Interface changes in an antibody Fv directed at a SAM domain-containing protein

An arginine on one of the target's helices is the most distinctive residue of this binding site, and the starting antibody Fv surrounds it with acidic and nonpolar side chains from both the heavy and light chains. The target is a SAM domain-containing protein from Heterotremata. All structures and binding outcomes here are computed, not measured in the laboratory.

Target sequence: MKLLPSQSPADNKPETQPVTDTCQTPRPRGKLARPKPCYQWTTADVQKWFKRHFSDYFQLYAHLFTSNDITGKALVRISEGTLLRMGIKNPEHLEAIWREILKLRLKADIQEMKEIEMSAVI

Starting design: VH: QVQLVESGGGVVQPGRSLRLSCAASGFTLSGGPSHWVRQAPGKGLEWVALISGGGANTYYSDSVKGRFTISRDNSKNTLYLQLKSLRPDDTAVYYCVGFSLSGEGLDEEHWGQGTLVTVSS VL: DIQMTQSPSSLSASIGDRVTITCRASRHRVSVFNWYQHKPGRAPKLLIYEASNLQAGVPSRFSGSGSGTDFTFTISSLQPEDFATYYCQQESTSGTAFGGGTKVDIK

Predicted starting complex, target first:
């Protein structure tokens, strides 16, 4: 059952960490770990993603996400208009944040399609 | 339960000052911008001022710039509007407006019921 | 600068009528366009956000459309509780403004 057209619930919920520049995160090498899809990210995972991509203005906007308890599931649904309404008024910052959210949304859609294909294998 | 409650309105003489307060419950004001919107008798809605979620940026309509100051105390979850050099045309119901996101990422906008400011001699 | 023209300023309609209200606004790189209902003695109520999205709990007879500079708000079949004043609003990186309002009265 999907809450959004691009998302589906997984039958199992593995504990994973996010991957740099993707919806999924890599774990440090030492043990094999699966990256966590962005729609499974906690509020802490969202903060790490935000700091990694926007370190220059992390302090300026990061609290907007924690104050609203934004998880990865919510993050991938946030529209450009919502970012504006949240108070991100600098056009360059707004565009940069929106572009990274679009990348996450695309990767979440691709990951969801791969999971559907794998669940259909005999 | 989400609620915004304005207070501090009343009757004041022209040239005087007044401070409006807006106490929020059920959500955190600093999670997004906060606004003041007013409606003068027989007139439409007029946006007055905005403060960013972090408090670093404030914006004012031309009609109040230099006379009004928006501020927020996040520890009290309370928005303020300091009205100085009041004029009769500042007479209005003043609404406080807050913003939050649902757990589903949907915009949620919250309005108080308003507080009346009357500026007359 | 945000410049907004809302039309008409008032209208009279009967229960069951289709009501259409328009706003013309300034073009901005990034902006959102909202529609509000306001009844005397109550706070304004958001009906439509981001031009066409229906706010939760708002009846489906309300709708919005448009992009860029031209926006339309429609009540498909006017009900007794819909007599109110309606406002468009634009929020942009350069500011926020409301339209002048449209008072919808019973005919």
């Amino acid at each position: 059952m999907k809450l959004l057209p691009s998302q589906s619930p997984a039958d199992n919920k593995p504990e994973t960490q996010p991957v740099t520049d993707t919806c999924q995160t890599p774990r440090p090498r030492g043990k094999l770990a699966r990256p966590k899809p962005c729609y499974q990210w906690t509020t802490a995972d969202v903060q790490k993603w935000f700091k990694r991509h926007f370190s220059d203005y992390f302090q300026l906007y990061a609290h907007l996400f924690t104050s609203n308890d934004i998880t990865g599931k919510a993050l991938v649904r946030i529209s450009e208009g919502t970012l504006l309404r949240m108070g991100i008024k600098n056009p360059e910052h707004l565009e940069a944040i929106w572009r990274e959210i679009l990348k996450l949304r695309l990767k979440a859609d691709i990951q969801e399609m791969k999971e559907i294909e794998m669940s259909a294998v005999i | 339960q989400v609620q915004l409650v304005e207070s501090g309105g009343g009757v004041v003489q022209p040239g005087r000052s007044l401070r409006l307060s807006c106490a929020a419950s059920g959500f955190t004001l600093s999670g997004g911008p906060s606004h003041w919107v007013r409606q003068a008798p027989g007139k439409g809605l007029e946006w007055v001022a905005l403060i960013s979620g972090g408090g670093a940026n404030t914006y004012y309509s031309d009609s109040v710039k230099g006379r009004f100051t928006i501020s927020r105390d996040n520890s009290k979850n309370t928005l303020y509007l300091q009205l100085k050099s009041l004029r009769p045309d500042d007479t209005a119901v003043y609404y406080c407006v807050g913003f939050s996101l649902s757990g589903e990422g949907l915009d949620e906008e919250h309005w108080g019921q308003g507080t009346l400011v009357t500026v007359s001699s | 600068d945000i410049q907004m023209t809302q039309s008409p300023s008032s209208l009279s309609a009967s229960i069951g009528d289709r009501v259409t209200i328009t706003c013309r606004a300034s073009r901005h790189r990034v902006s959102v366009f909202n529609w509000y209902q306001h009844k005397p003695g109550r706070a304004p109520k958001l009906l439509i956000y981001e031009a066409s999205n229906l706010q939760a709990g708002v009846p489906s007879r309300f709708s919005g459309s448009g992009s860029g500079t031209d926006f339309t708000f429609t009540i498909s079949s006017l009900q007794p509780e819909d007599f109110a004043t309606y406002y468009c609003q634009q929020e942009s990186t350069s500011g926020t403004a409301f339209g002048g309002g449209t008072k919808v009265d019973i005919k």

Numbering is sequential along each chain and follows no antibody scheme. Binder residues are marked heavy or light, and all others belong to the target. At the start, the arginine, Arg85, forms salt bridges with heavy Asp107, heavy Glu109 and light Glu91. Heavy-chain backbone hydrogen bonds to His63 and Asn68, while the light chain reaches Glu80, Pro91 and Leu94. Each trial modifies the best design so far, called the incumbent.

Trial 1 changes heavy glutamate 109 to aspartate and light valine 30 to tyrosine. The glutamate pairs with Arg85, and the valine, in CDR-L1, rests against Glu80 and Leu94. In this variant, predicted recognition of the target improves over the incumbent, and both changes are kept. The pose shifts, and light Tyr30 adds contact with Pro91 and a hydrogen bond to Glu95, while the shorter heavy Asp109 loses the salt bridge. The ring and hydroxyl plausibly suit this partly nonpolar, partly acidic patch, but the effects of the two changes cannot be separated.

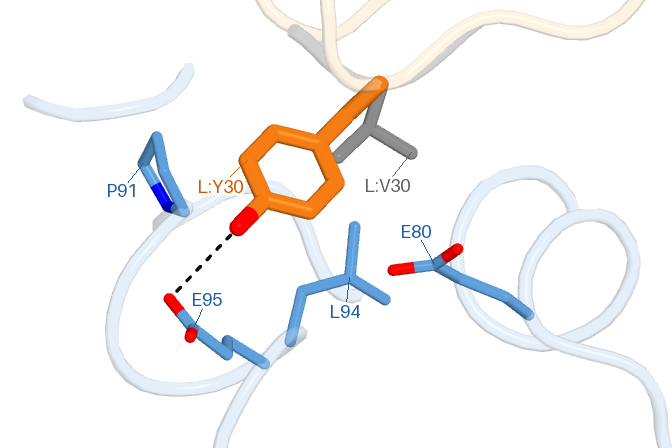
Light valine 30 to tyrosine near Glu80, Pro91, Leu94 and Glu95, with the old binder laid onto the new pose, the old side chain gray, the new one orange and target residues blue. Each close-up shows one of several predicted models, with close polar atoms joined by dashes; the description keeps to bonds found in a majority of the models.

Trial 2 changes heavy leucine 101 to serine, light tyrosine 30 to phenylalanine, light valine 32 to glycine and light glutamate 50 to glycine. The leucine, in CDR-H3, sits among Ile70, Ile78, Thr82 and Met86, and the valine meets Gly81, Leu84 and Arg85. The tyrosine hydrogen bonds to Glu95, and the glutamate to Ser79 and Thr82. Against the incumbent, this set is predicted to lose heavily on binding and is dropped. The variant cannot be placed reliably on the target, perhaps because it sheds nonpolar surface and hydrogen-bonding groups together.

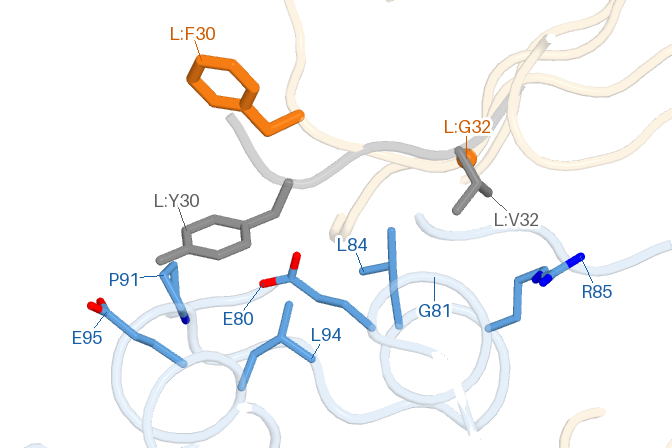
Light tyrosine 30 to phenylalanine and light valine 32 to glycine, laid onto the earlier pose near Gly81, Leu84, Arg85 and Glu95.

Trial 3 changes heavy glycine 54 to alanine and light threonine 93 to arginine. The glycine backbone, in CDR-H2, bonds to His63, and the threonine, in CDR-L3, lies against Lys89 and Pro91. Following these changes, the modelled complex is far less stable, and the incumbent stands. The pose is too uncertain for contacts to explain the loss.

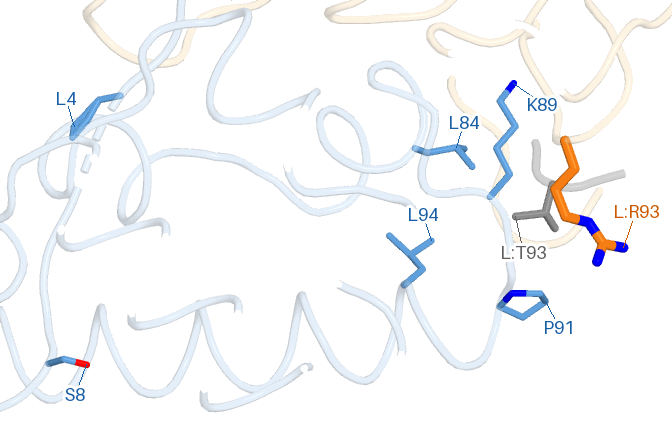
Light threonine 93 to arginine, with Leu84, Lys89, Pro91 and Leu94.

Trial 4 changes heavy aspartate 107 to proline in CDR-H3. The aspartate hydrogen bonds to Thr82 and pairs with Arg85. For the proline variant, the interface is predicted to bind far better, and the change is kept. Heavy Pro107 only grazes those residues, and heavy Leu101 loses contact with Thr82, so the contacts do not explain the gain. Proline may stiffen the loop in a useful shape, or avoid the cost of partly burying a charge.

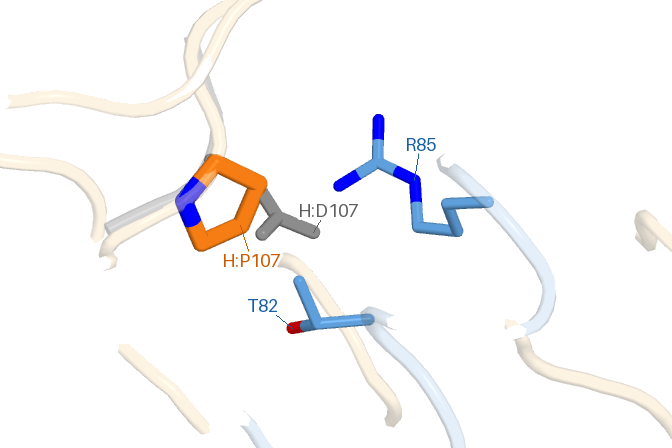
Heavy aspartate 107 to proline, with Thr82 and Arg85.

Trial 5 changes heavy glycine 54 to threonine and heavy serine 100 to glycine. The original glycine bonds to His63 through its backbone, and the serine brushes Asn68. In this variant, predicted recognition is about equal to that of the incumbent, which stays. Heavy Thr54 leans on His63 in place of the hydrogen bond, possibly an even trade, and heavy Gly100 remains peripheral.

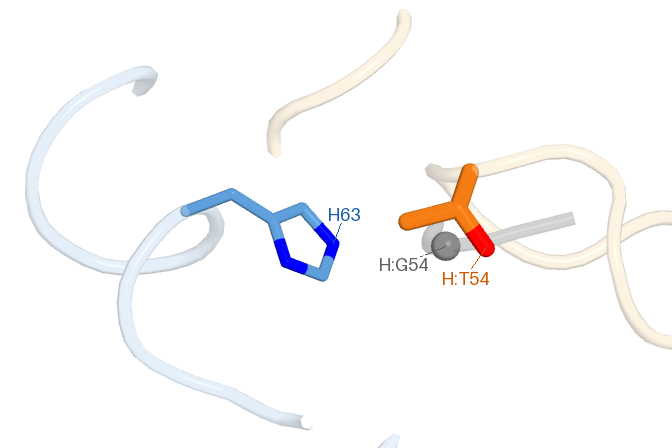
Heavy glycine 54 to threonine, with His63.

Trial 6 changes heavy glycine 32 to serine and heavy glycine 53 to arginine. Both glycines make only faint contact, the first with Leu64 and Met86 and the second with His63 and Leu64. Against the incumbent, the pair is expected to lose on binding and is discarded. Heavy Ser32 adds little, while heavy Arg53 presses against His63 and Leu64. Heavy Gly54 loses its bond to His63 and heavy Pro33 leaves Arg85, suggesting that the added bulk displaces neighboring residues.

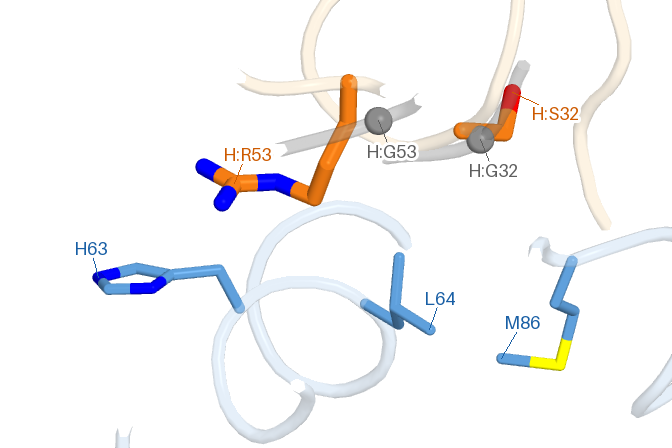
Heavy glycine 53 to arginine and heavy glycine 32 to serine, with His63, Leu64 and Met86.

Trial 7 changes heavy glycine 103 to aspartate, heavy glycine 105 to glutamine, light tyrosine 30 to glycine and light threonine 93 to proline. Both glycines skim Ala74, the tyrosine covers Pro91, Leu94 and Glu95, and the threonine meets Lys89. Following these changes, the computed complex is far less stable, and none is kept. Heavy Asp103 makes no lasting contact, heavy Gln105 reaches Ala74 and light Pro93 still meets Lys89. The tyrosine's contacts vanish and heavy Leu101 leaves Ile70, either of which may contribute.

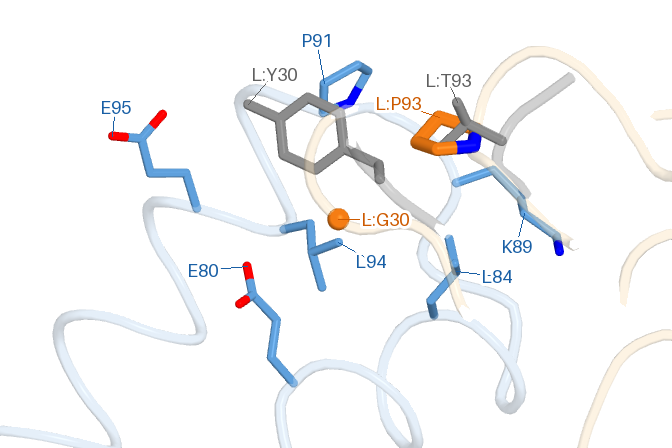
Light tyrosine 30 to glycine and light threonine 93 to proline, with Leu84, Lys89, Pro91, Leu94 and Glu95.

Trial 8 changes heavy serine 30 to alanine, heavy glycine 53 to phenylalanine, heavy serine 100 to methionine and light tyrosine 30 to histidine. The heavy residues lie loosely along the stretch from His63 to Asn68, and the tyrosine bonds to Glu95. For this variant, the interface is predicted to bind about the same, so the incumbent remains. Light His30 preserves the tyrosine's contacts, and heavy Phe53 settles among Tyr61, Leu64, Met86, Gly87 and Ile88. That new packing may be offset as heavy Pro33 and heavy Phe99 leave Arg85 and heavy Gly54 loses its bond to His63.

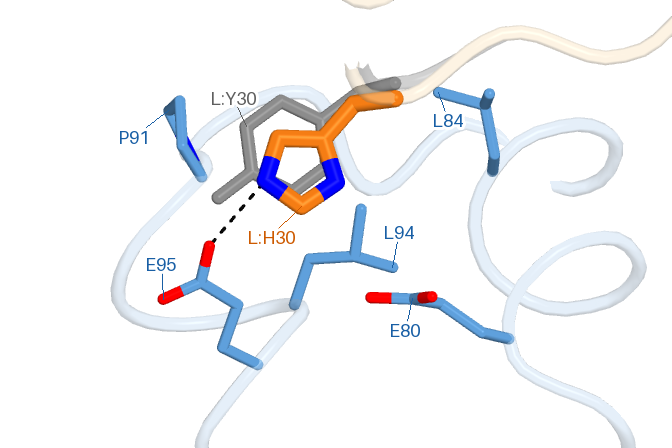
Light tyrosine 30 to histidine, with Pro91, Leu94 and Glu95.

Trial 9 changes heavy serine 30 to asparagine, heavy glycine 32 to tyrosine, light tyrosine 30 to arginine and light glutamate 91 to arginine. The serine and glycine graze Leu64, the original tyrosine holds Glu95, and the glutamate pairs with Arg85. In this variant, predicted recognition is poorer than in the incumbent, which is retained. Heavy Tyr32 gains a bond to the Leu64 backbone, but heavy-chain backbone bonds to His63 and Asn68 are lost, and light Arg30 keeps only Pro91. Light Arg91 also places a positive charge beside Arg85, a likely source of repulsion.

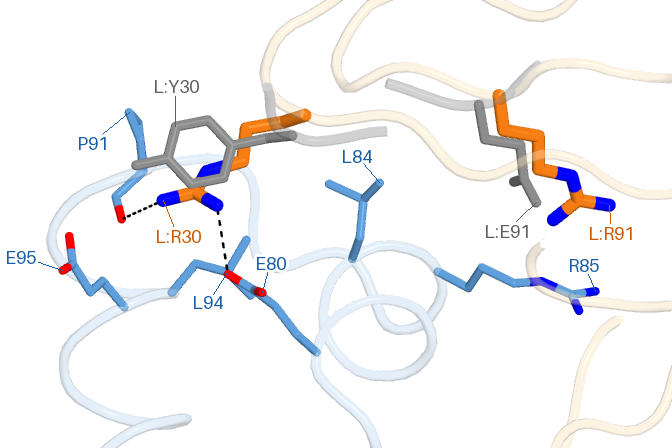
Light tyrosine 30 to arginine and light glutamate 91 to arginine, with Arg85, Pro91, Leu94 and Glu95.

Trial 10 changes heavy proline 33 to alanine, heavy glycine 54 to alanine, heavy glycine 55 to arginine and light threonine 93 to arginine. The proline lies against Arg85, Met86 and Gly87, heavy Gly54 bonds to His63, heavy Gly55 has no consistent partner, and the threonine meets Lys89. Following these changes, the modelled complex is more stable, and all four are kept. Heavy Ala33 bonds backbone to backbone with Arg85, heavy Ala54 meets Leu60 and Tyr61, and heavy Arg55 reaches Leu60. Light Arg93 bonds to the Lys89 backbone and rests on Pro91. Two of these changes fare badly as a pair in trial 3, so their effect appears to depend on the other two. Replacing proline frees a backbone amide, which may help the loops settle differently.

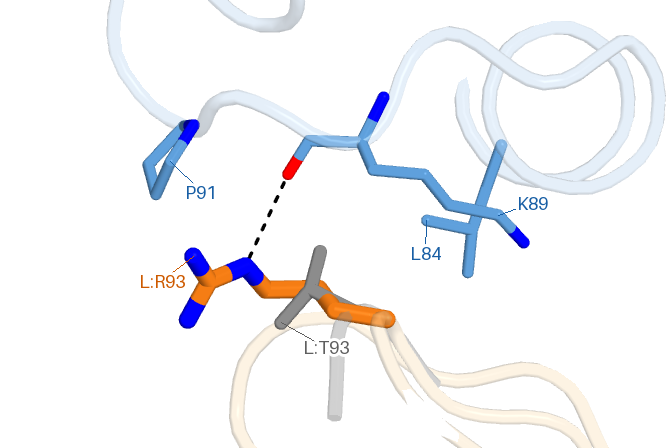
Light threonine 93 to arginine, with Leu84, Lys89 and Pro91.

Trial 11 changes heavy phenylalanine 27, heavy glycine 31 and heavy glycine 53 each to leucine, and light tyrosine 30 to tryptophan. The phenylalanine has no regular target contact, the glycine backbones bond to Asn68 and His63 respectively, and the tyrosine bonds to Glu95. Against the incumbent, this set loses by a wide margin in predicted binding and is dropped. Heavy Leu31 meets His63 and Ser67, heavy Leu53 meets Tyr61, Gly87 and Ile88, and light Trp30 moves to Glu80 and Leu84. This packing apparently fails to repay the hydrogen bonds lost at those positions.

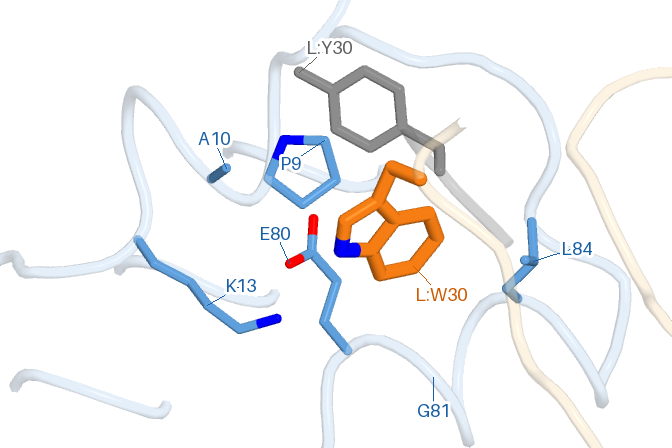
Light tyrosine 30 to tryptophan near Glu80, Gly81 and Leu84, with the old binder laid onto the new pose.

Trial 12 changes heavy glycine 31 to phenylalanine, at the CDR-H1 position whose backbone bonds to Asn68. For this variant, the interface is predicted to bind far worse, and the glycine stays. The ring lies against Ser67 and Asn68, but the hydrogen bond disappears, as it does with leucine. Glycine probably allows a close approach or a backbone shape that bulky residues cannot match.

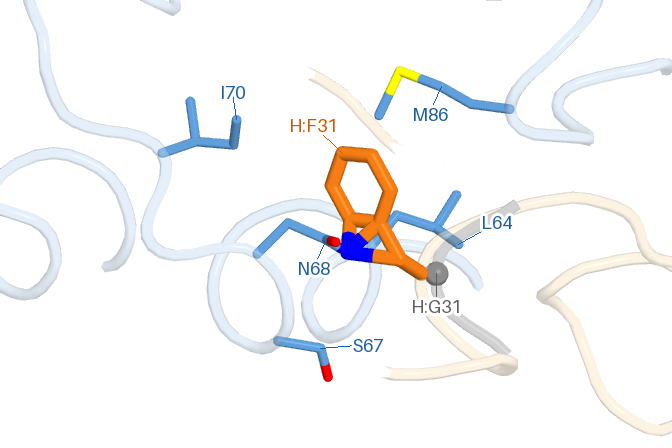
Heavy glycine 31 to phenylalanine, with Leu64, Ser67 and Asn68.

Trial 13 changes heavy phenylalanine 99 to leucine in CDR-H3, where the ring contacts Arg85 and Met86. In the leucine variant, predicted recognition roughly equals that of the incumbent, which is unchanged. Heavy Leu99 keeps Arg85 and gives up Met86, suggesting that nonpolar contact with the arginine is enough here.

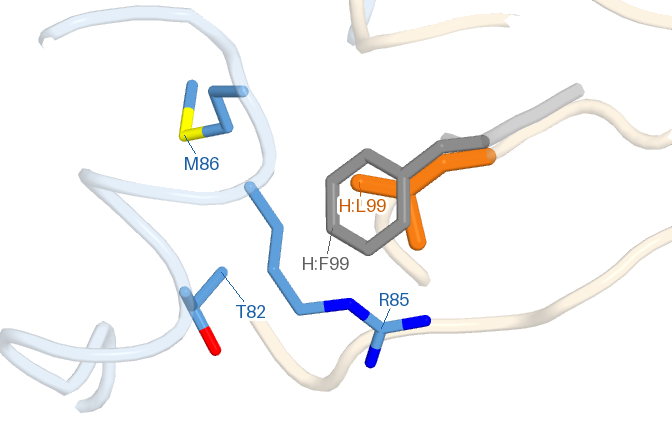
Heavy phenylalanine 99 to leucine, with Thr82, Arg85 and Met86.

Trial 14 changes heavy leucine 101 to tyrosine. The leucine bonds to Asn68 through its backbone and nestles among Asn68, Ile70, Ile78, Thr82 and Met86. Against the incumbent, tyrosine is expected to lose on binding and is not adopted. It keeps the backbone bond and adds hydrogen bonds to the Ala74 and Ile78 backbones, but no longer lies against Asn68 or Met86. Compact leucine probably fits this largely nonpolar patch better than a longer ring with a polar tip.

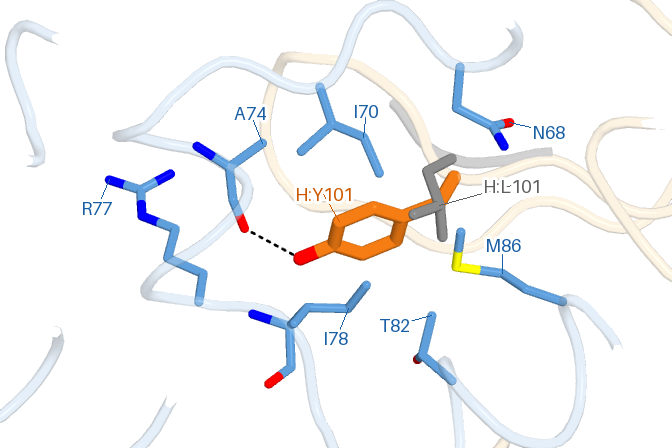
Heavy leucine 101 to tyrosine, with Asn68, Ile70, Ala74, Ile78, Thr82 and Met86.

Trial 15 changes heavy phenylalanine 99 to leucine and heavy glycine 105 to alanine. The ring contacts Arg85 and Met86, and the glycine skims Ala74, Arg77 and Ile78. Following these changes, the computed complex is less stable, and neither is kept. Heavy Leu99 again retains only Arg85, while heavy Ala105 meets Ala74 and Ile78, and heavy Leu101 loses Ile78. Since the leucine change alone is about neutral, the alanine is the likely cause, perhaps by crowding heavy Leu101.

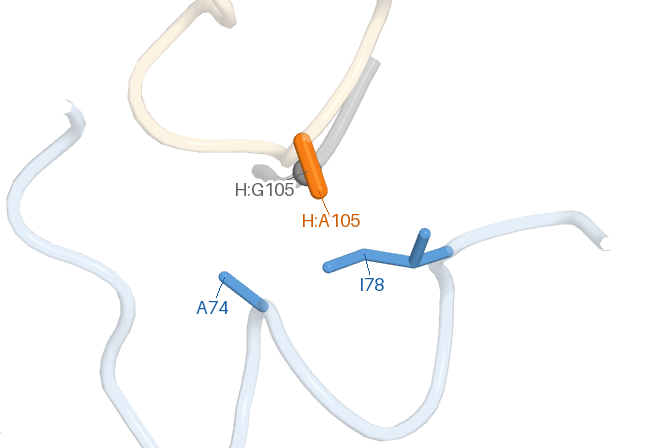
Heavy glycine 105 to alanine, with Ala74 and Ile78.

Trial 16 changes heavy serine 100 to leucine and light arginine 93 to tryptophan. The serine brushes Asn68, and the arginine bonds to the Lys89 backbone and rests on Pro91. For this variant, the interface is predicted to bind far worse, and the incumbent stands. Heavy Leu100 stays peripheral, light Trp93 only grazes Leu84 and Lys89, and light Tyr30 loses its packing against Glu95. These light-chain losses probably outweigh a new salt bridge between heavy Glu104 and Arg77.

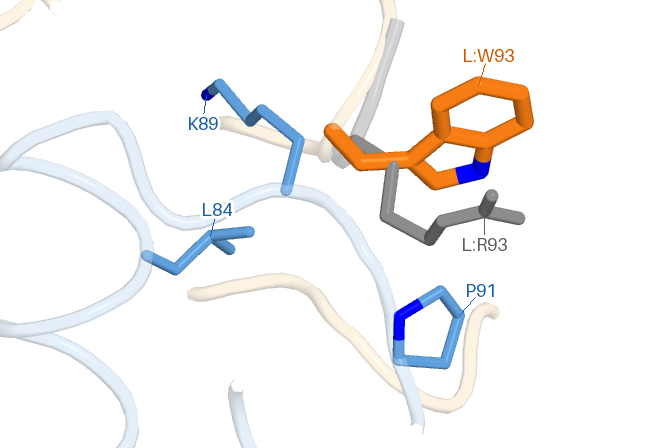
Light arginine 93 to tryptophan, with Leu84, Lys89 and Pro91.

The best design overall comes from trial 10. It differs from the start in carrying heavy Ala33, heavy Ala54, heavy Arg55, heavy Pro107, heavy Asp109, light Tyr30 and light Arg93. Its predicted binding is far better than that of the starting design, although confidence in its modelled interface is moderate.

Final design: VH: QVQLVESGGGVVQPGRSLRLSCAASGFTLSGGASHWVRQAPGKGLEWVALISGARANTYYSDSVKGRFTISRDNSKNTLYLQLKSLRPDDTAVYYCVGFSLSGEGLPEDHWGQGTLVTVSS VL: DIQMTQSPSSLSASIGDRVTITCRASRHRYSVFNWYQHKPGRAPKLLIYEASNLQAGVPSRFSGSGSGTDFTFTISSLQPEDFATYYCQQESRSGTAFGGGTKVDIK

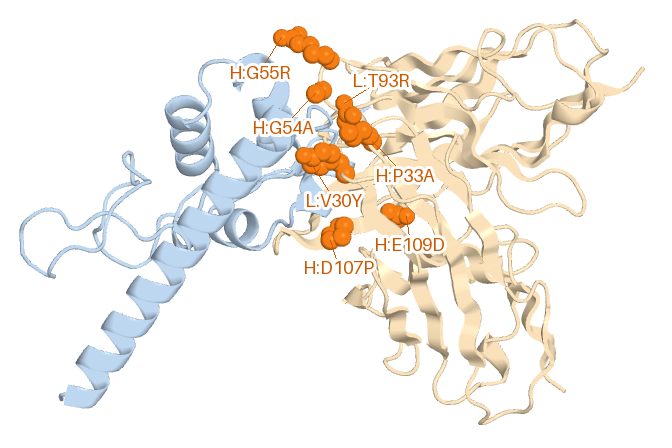
The whole final complex, with the target pale blue, the binder pale orange and side chains that differ from the start as orange spheres.

Around Arg85, the predictions favor close packing, supplied by heavy Phe99, light Val32 and light Glu91, together with a backbone bond from heavy Ala33. None of the starting salt bridges to this arginine persists, proline is strongly preferred to aspartate at heavy 107, and leucine serves about as well as phenylalanine at heavy 99. The patch around Ile70, Ile78 and Met86 favors leucine at heavy 101, apparently with glycine at heavy 105 to leave it room. Asn68 and His63 are held by backbone hydrogen bonds, with glycine at heavy 31 the clearest preference, and heavy Ala54 and heavy Arg55 extend the interface to Leu60.

On the light chain, the predictions favor a hydrogen-bonding ring at position 30, tyrosine or possibly histidine, facing Pro91, Leu94 and Glu95. The best design also keeps light Glu50 as a polar partner for Ser79 and Thr82, and uses light Arg93 to reach the Lys89 backbone, a change favored only alongside its heavy-chain companions. The predictions argue against bulk at heavy 31 and tyrosine at heavy 101. Less certainly, because the evidence comes from combined changes, they also disfavor a positive charge at light 91, tryptophan at light 30 or light 93, and cutting interface side chains back to glycine.